# Minibinder substitutions against a PurC-like domain protein

The target was the purine catabolism PurC-like domain-containing protein from Pseudomonadota.

Target sequence: MPLRISDIVNLPELRTRIFAGSKGIHNTLSWAHVCELSDPTEWLGEGHLLMTTGIGIPKKPKVQAKYIERLSQAGLAGMMIGENMQAPEDLSALAEAAEKFNFPILMTEYGVPFASVTRAVYDAERQ

Starting binder sequence: MKTNKEVMLEVSDDVIDILKERGSPLTEKELTKIFLDKWEARGRSAEPFAQNGFYDFIELLAAGDPTAEDQIAFLENFKKQARKR

The predicted pose of the binder on its target:
Amino acid sequence: MPLRISDIVNLPELRTRIFAGSKGIHNTLSWAHVCELSDPTEWLGEGHLLMTTGIGIPKKPKVQAKYIERLSQAGLAGMMIGENMQAPEDLSALAEAAEKFNFPILMTEYGVPFASVTRAVYDAERQ
Amino acid sequence: MKTNKEVMLEVSDDVIDILKERGSPLTEKELTKIFLDKWEARGRSAEPFAQNGFYDFIELLAAGDPTAEDQIAFLENFKKQARKR
């Protein structure tokens, strides 16, 4: 059956945890892609996992909330942030919006290549 | 006015055609040159290419000693996914 956000969390080699929006962990996904744009929905949509260093995440709380709302409304399965990279220090508004929209936000340990996640999703989709 | 996505879909088609004609895989270095050359030939600068994660994408496309068929399949899946809304 289709890969889910929870499956990413349950692969120990990916060292990925739920940061927020845990009610969305059963969202299905078919593709994962790195996008650092302030509006990633140009590239990503239904069933996609956004992966980011965090540099595209807005710093202002109201804009963080709108960023999550936009991703959720575009149908993204969730997002993954590389831990200790370039995300703003304060993600409380991002997390709050994730809980509101049941949009799962994952944190992946520094040093795990984004390509490893993309490969896992691609291999699963091929099945 | 084409979006960055539309341009990358066109570039992906060009690379698929190259792979089919060669019958052998492209290296990471070859893919980087081909993707960037075709991206820039369509009026795009290198910065959006990097911001859209295409250096990571190319690294994956070249990883694991792929065949040309493996690379084509990966690009066909990308095109399928990129067309979802």

All structures and binding outcomes described here were computed rather than measured.

## Helices 3 and 5 at target Leu37 and Ser30

With N52L in binder helix 3, the complex was predicted to form more readily than with the starting design. Asn52 had rested against target Trp43 and hydrogen-bonded to it. Leu52 gave up that bond, kept the ring contact and a backbone hydrogen bond to target His33, and reached target Leu37. Elsewhere, binder Lys5 gained a hydrogen bond to the Trp43 backbone, and binder Asp56 met target Val34. A nonpolar side chain probably suited the hydrophobic surface of Leu37 and Trp43 better than an amide. This candidate became the running best.

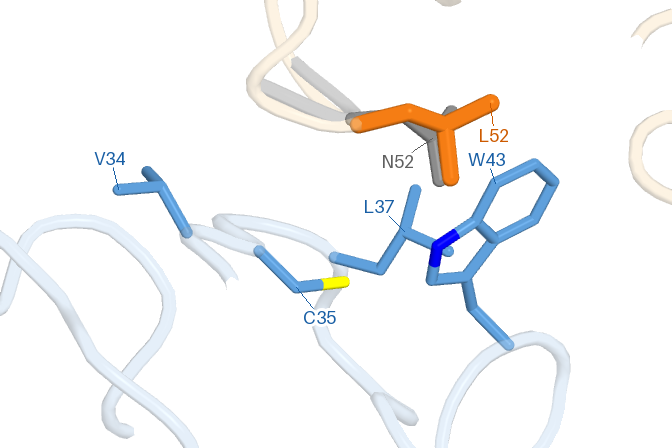
N52L, with the old side chain in gray, the new one in orange, and target Val34, Cys35, Leu37 and Trp43 in blue. Only one of the repeated predictions is pictured each time, with dashes for its possible hydrogen bonds; the text follows the consensus of the predictions, so the two can differ.

Once Q81Y was introduced in binder helix 5, the predicted interaction weakened. Gln81 had lain against target Ser30 and Trp31, with a hydrogen bond to Ser30. Tyr81 still touched both but exchanged that bond for one to target Glu125 and a backbone hydrogen bond to target His48. Binder Leu60 gained a backbone hydrogen bond to target Arg119, while binder Asp56 left target Val34. The new bonds apparently did not make up for glutamine's fit beside Ser30, and Gln81 stayed.

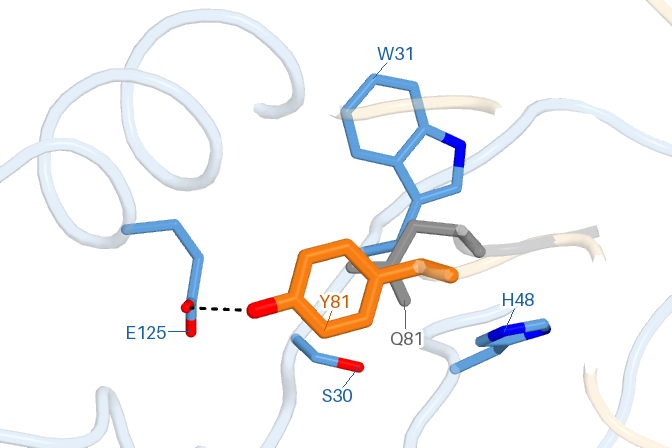
Q81Y beside target Ser30, Trp31, His48 and Glu125.

The Q81R variant, at the same position, was predicted to be a far worse binder than the running best. Arg81 could not be placed reliably, so there were no trustworthy contacts to compare with those of glutamine. A long, charged side chain may have been unable to reproduce the hydrogen bond to target Ser30. The substitution was dropped.

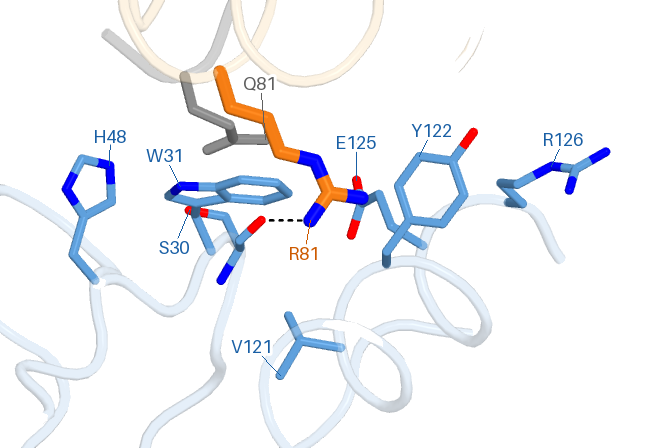
Q81R among target residues including Ser30, Trp31, His48 and Glu125.

The P48L variant, altered in binder helix 3, probably bound the target better, according to the prediction. Pro48 had made no consistent contact with the target, and Leu48 only grazed target Leu37, which explained little. Binder Asn4 also came to lie against target Trp43. Since proline restricts the backbone and lacks an amide hydrogen, replacing it may have let the helix settle more favorably. P48L joined N52L in the running best.

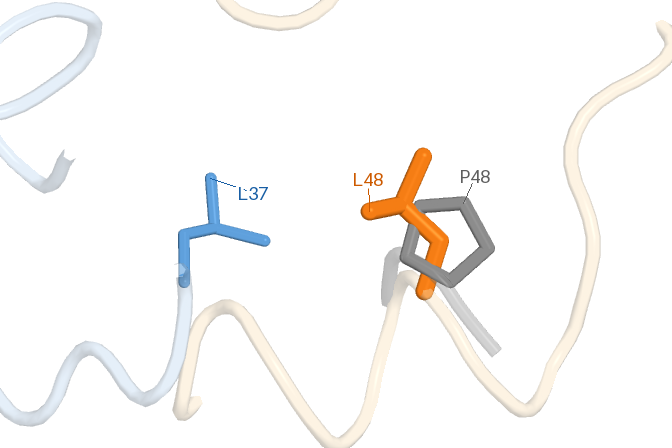
P48L near target Leu37.

## The binder's tail and the patches around target Leu37 and Trp31

The next candidate carried R85N at the binder's C-terminus. Predicted binding was about the same. Arg85 had no lasting partner on the target, whereas Asn85 touched Gly45 in a target loop. Neither this small contact nor the loss of a positive charge seemed to count for much, and Arg85 was retained.

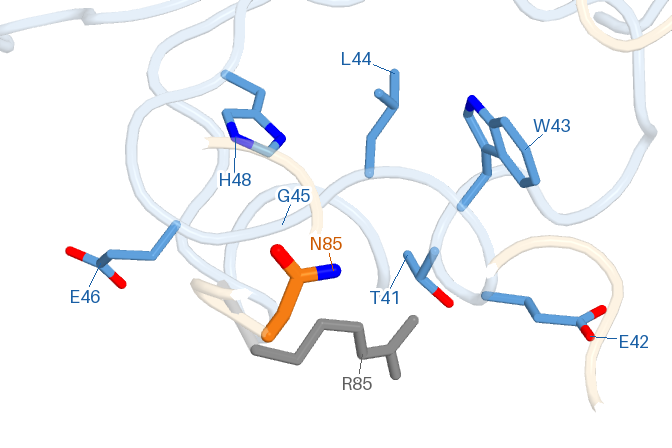
R85N near target residues including Trp43, Gly45 and Glu46.

When the binder underwent L52F in helix 3, its complex with the target was expected to form less readily. Phe52 made the same contacts as Leu52, lying against target Leu37 and Trp43 with a backbone hydrogen bond to target His33. However, binder Asn4 lost touch with Trp43. The larger, rigid ring may have fitted less well and shifted its neighbors, which suggested that size and shape mattered here alongside hydrophobicity. Leu52 stayed.

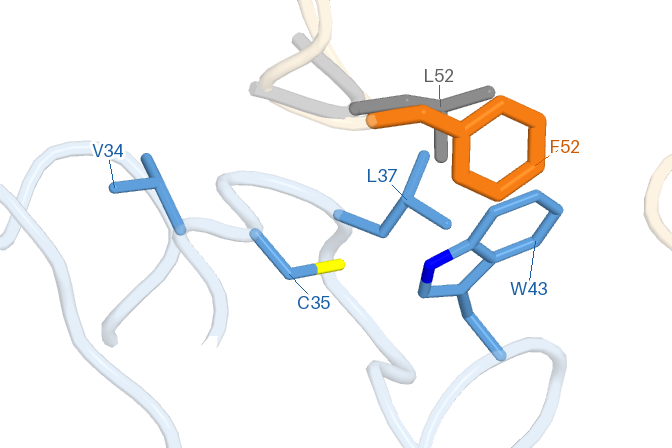
L52F with target Val34, Cys35, Leu37 and Trp43.

After R85Q was introduced in the binder's tail, the modelled interaction persisted essentially unaltered. Gln85 brushed target Gly45 and Glu46, where arginine had made no stable contact. Like the asparagine result, this pointed to a tolerant position at the edge of the interface. The running best was unchanged.

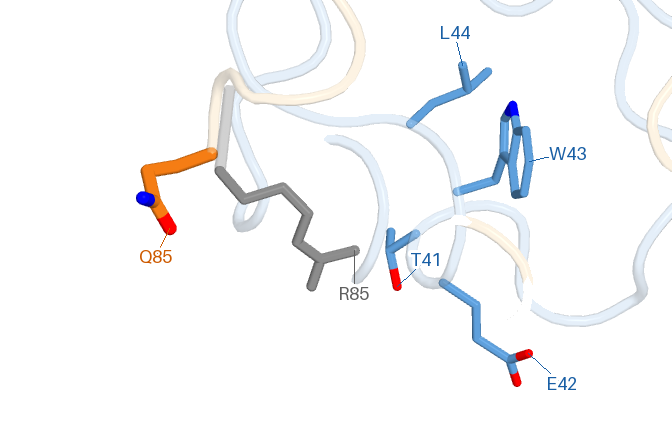
R85Q near target Thr41, Glu42, Trp43 and Leu44.

The Q51K variant in helix 3 was computed to be about as good a binder as the running best. Both Gln51 and Lys51 leaned on target Leu37 and formed a backbone-to-backbone hydrogen bond with target Glu36. Such a bond needs no particular side chain, and the methylene groups of either residue could plausibly cover Leu37. Gln51 was kept.

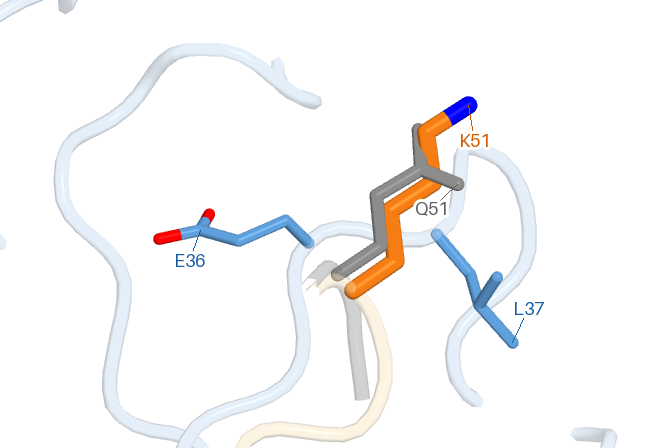
Q51K beside target Glu36 and Leu37.

The Q81R variant in helix 5, now made on the binder carrying P48L, was predicted to bind far worse. This time Arg81 had a defined position against target Ser30 and Trp31, with a backbone hydrogen bond to target His48 and a salt bridge to target Glu125. Glutamine's hydrogen bond to Ser30 was gone, as was the one from binder Lys84. Binder Phe57 also left Trp31, and binder Phe74 lost its backbone hydrogen bond to target Tyr122. As with tyrosine, a larger residue seemed to reach Glu125 at the expense of the fit at Ser30. Gln81 again stayed.

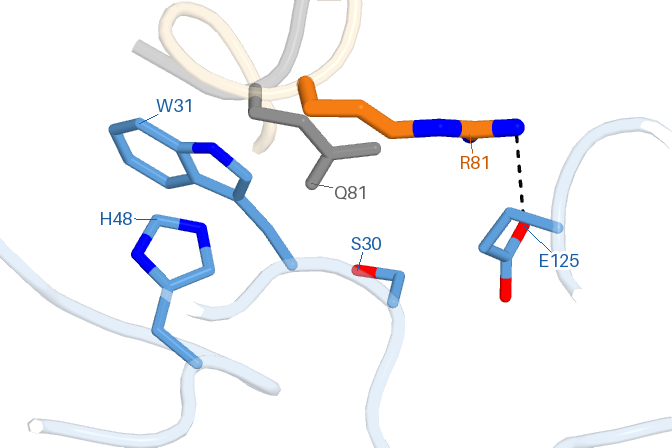
Q81R with target Ser30, Trp31, His48 and Glu125.

## Helices 1 and 5 at the target's aromatic residues

The following candidate had N4K in binder helix 1, which made no appreciable difference to predicted binding. Lys4 preserved asparagine's contact with target Trp43 and added a salt bridge to target Glu42. Surface salt bridges often yield little because both charges must shed some water to pair, and that may have applied here. The substitution was not carried forward.

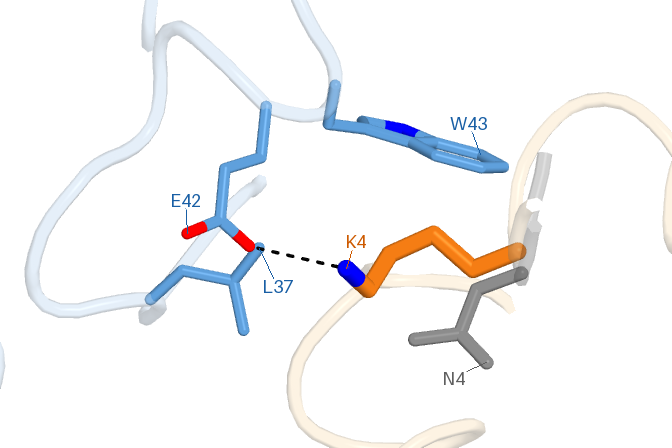
N4K near target Leu37, Glu42 and Trp43.

With A82L in binder helix 5, the complex was predicted to form more readily. Ala82 had not engaged the target consistently, while Leu82 reached target Trp43. Binder Asp56 lost its contact with target Val34. The added hydrophobic bulk may have helped by covering the tryptophan, by supporting the binder's own packing, or both. A82L entered the running best alongside N52L and P48L.

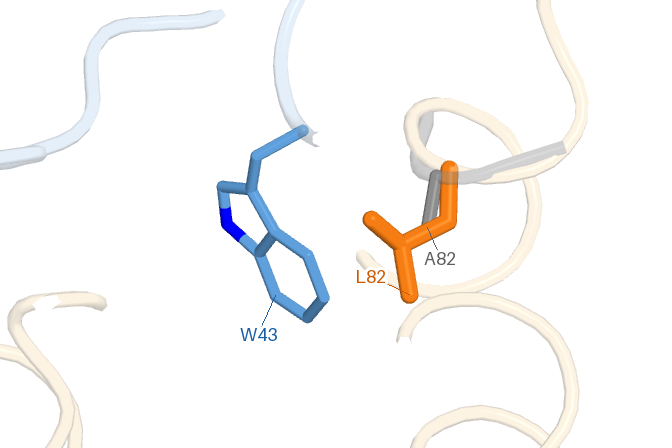
A82L beside target Trp43.

Once F74N was introduced in binder helix 5, the computed interaction weakened. Phe74 had spanned target Trp31 and Tyr122, with a backbone hydrogen bond to the latter. Asn74 touched and hydrogen-bonded to Tyr122 but no longer reached Trp31. Binder Phe57, Phe54 and Asn4 also separated from target Trp31, His33 and Trp43, respectively. New contacts from binder Asp56 to target Val34 and Phe114, and from binder Glu59 to target Ala115, did not compensate. The phenyl ring probably helped hold an aromatic cluster together, and Phe74 was retained.

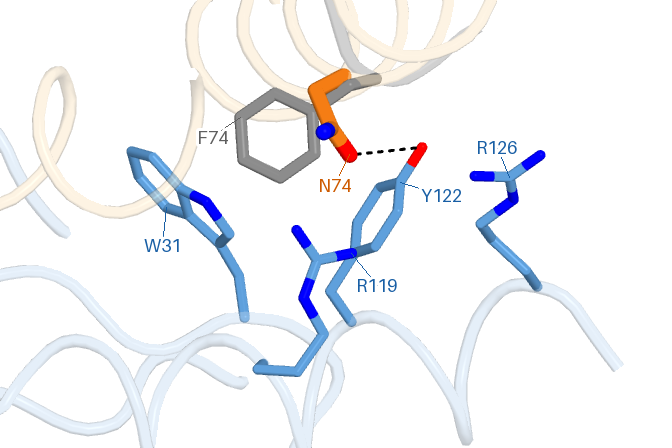
F74N with target Trp31, Arg119, Tyr122 and Arg126.

The M8L variant in helix 1 was predicted to be a much worse binder than the running best. Met8 and Leu8 both lay against target Trp43. Binder Asn4 lost contact with that ring as binder Phe78 gained it, binder Lys80 formed a salt bridge with target Glu125, and binder Arg85 met target Gly45. These changes did not explain so large a decline. Possibly the flexible, unbranched methionine fitted a space that branched leucine could not. Met8 stayed.

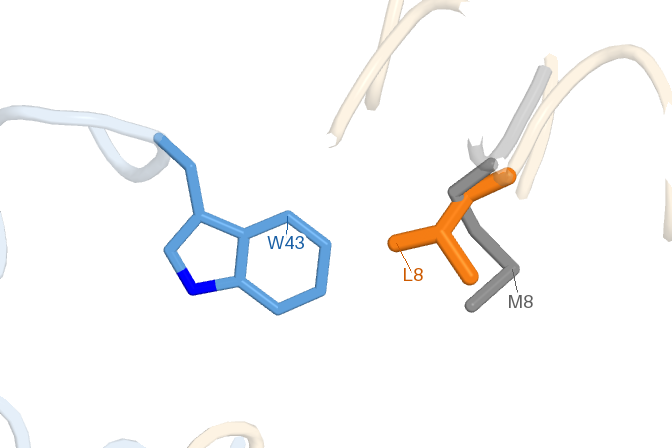
M8L beside target Trp43.

## Contacts around target Thr118, Trp43 and Val34

The L60A variant, altered in binder helix 4, was expected to bind the target far better. Leu60 had sat against Thr118 and Arg119 on a target helix. Ala60 touched target Ala115 and Thr118 and made a backbone hydrogen bond to Arg119. Nearby, binder Asp56 gained contacts with target Val34 and Phe114, and binder Glu59 with Ala115. Leucine had probably acted as a spacer, so that trimming it to a methyl group let the two helices approach each other. L60A was added to the running best.

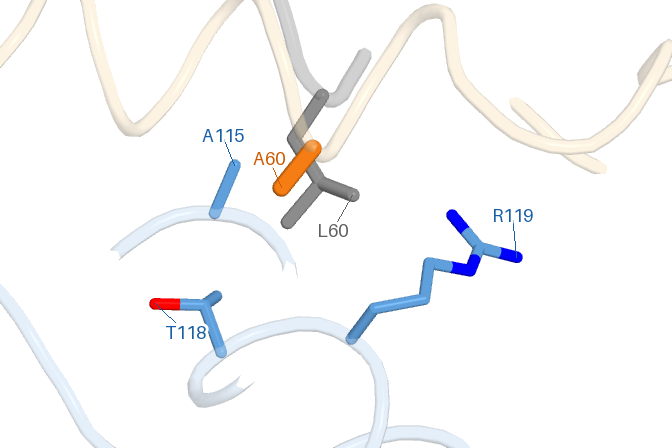
L60A with target Ala115, Thr118 and Arg119.

Next came L82I in binder helix 5, which left predicted binding about the same. Ile82 did not maintain leucine's contact with target Trp43, although binder Lys5 gained a hydrogen bond to the Trp43 backbone. Either that bond offset the loss, or the earlier advantage over alanine owed more to hydrophobic bulk than to touching the ring. Leu82 was kept.

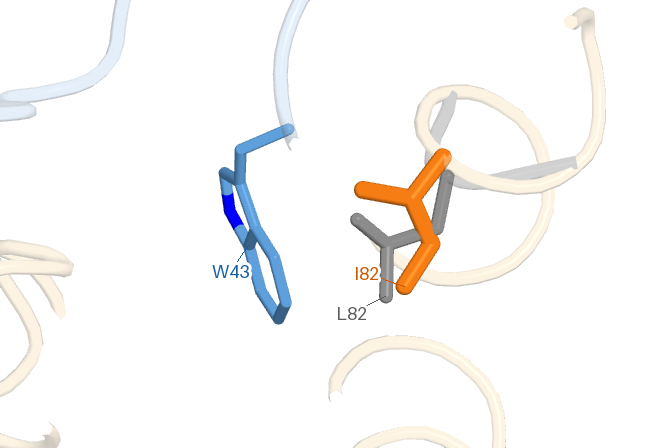
L82I near target Trp43.

When the binder underwent G53H, in the loop between helices 3 and 4, the complex was predicted to form far less readily. Gly53 had made a backbone-to-backbone hydrogen bond with Val34 in a target strand. His53 lost that bond, instead touching target Val34 and Glu36 and hydrogen-bonding to Glu36. Binder Asp56 also parted from Val34. Having no side chain, glycine probably allowed a close approach or a backbone turn that histidine could not. Gly53 stayed.

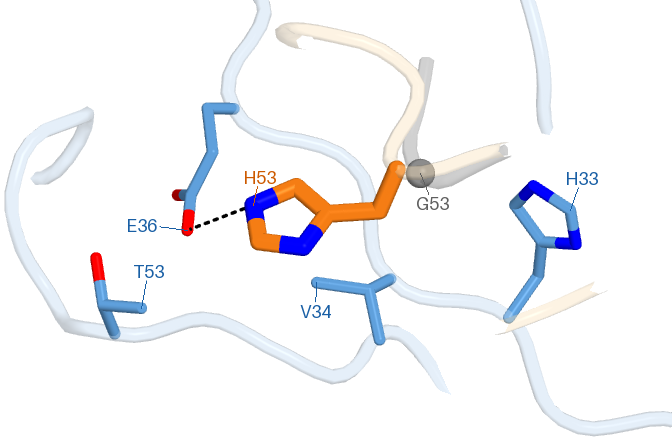
G53H with target His33, Val34, Glu36 and Thr53.

## The whole interface

The overall best design combined P48L, N52L, L60A and A82L. It was predicted to bind far better than the starting design, and its interface was modelled with confidence.

Final binder sequence: MKTNKEVMLEVSDDVIDILKERGSPLTEKELTKIFLDKWEARGRSAELFAQLGFYDFIEALAAGDPTAEDQIAFLENFKKQLRKR

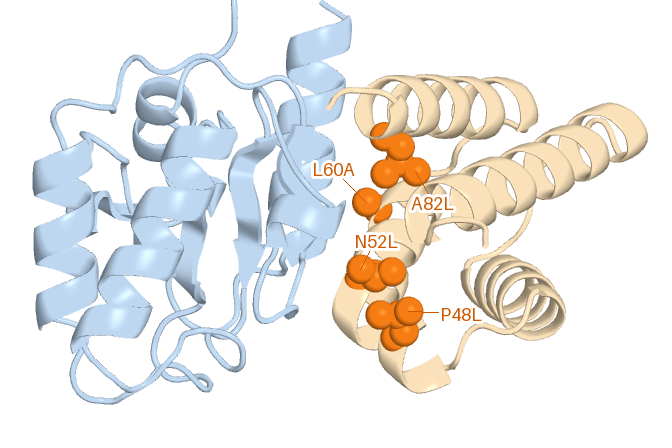
The final complex, with the target in pale blue, the binder in pale orange, and side chains that differ from the start as orange spheres.

The predictions favored well-fitted hydrophobic cover for the target's aromatic residues. At target Trp43, this meant methionine at binder position 8 and leucine at 52, with leucine or isoleucine nearby at 82. Binder Phe54, Phe57, Phe74 and Phe78 together covered target Trp31, His33 and Tyr122, although only Phe74 was varied. Leucine was also preferred to proline at binder position 48.

Where the chains came close, the predictions favored small binder residues: glycine at 53 for backbone pairing with target Val34, and alanine at 60 against the target helix. At binder position 81 they favored glutamine, hydrogen-bonded to target Ser30. Binder positions 4, 51 and 85 tolerated the polar alternatives tried.

The changes to avoid, by these predictions, were extra bulk at binder positions 53, 60 and 81, a small polar residue at 52 or 74, phenylalanine at 52, and leucine at 8. An added salt bridge or hydrogen bond was no assurance of better predicted binding, especially when it displaced the bonds to target Ser30 or Val34.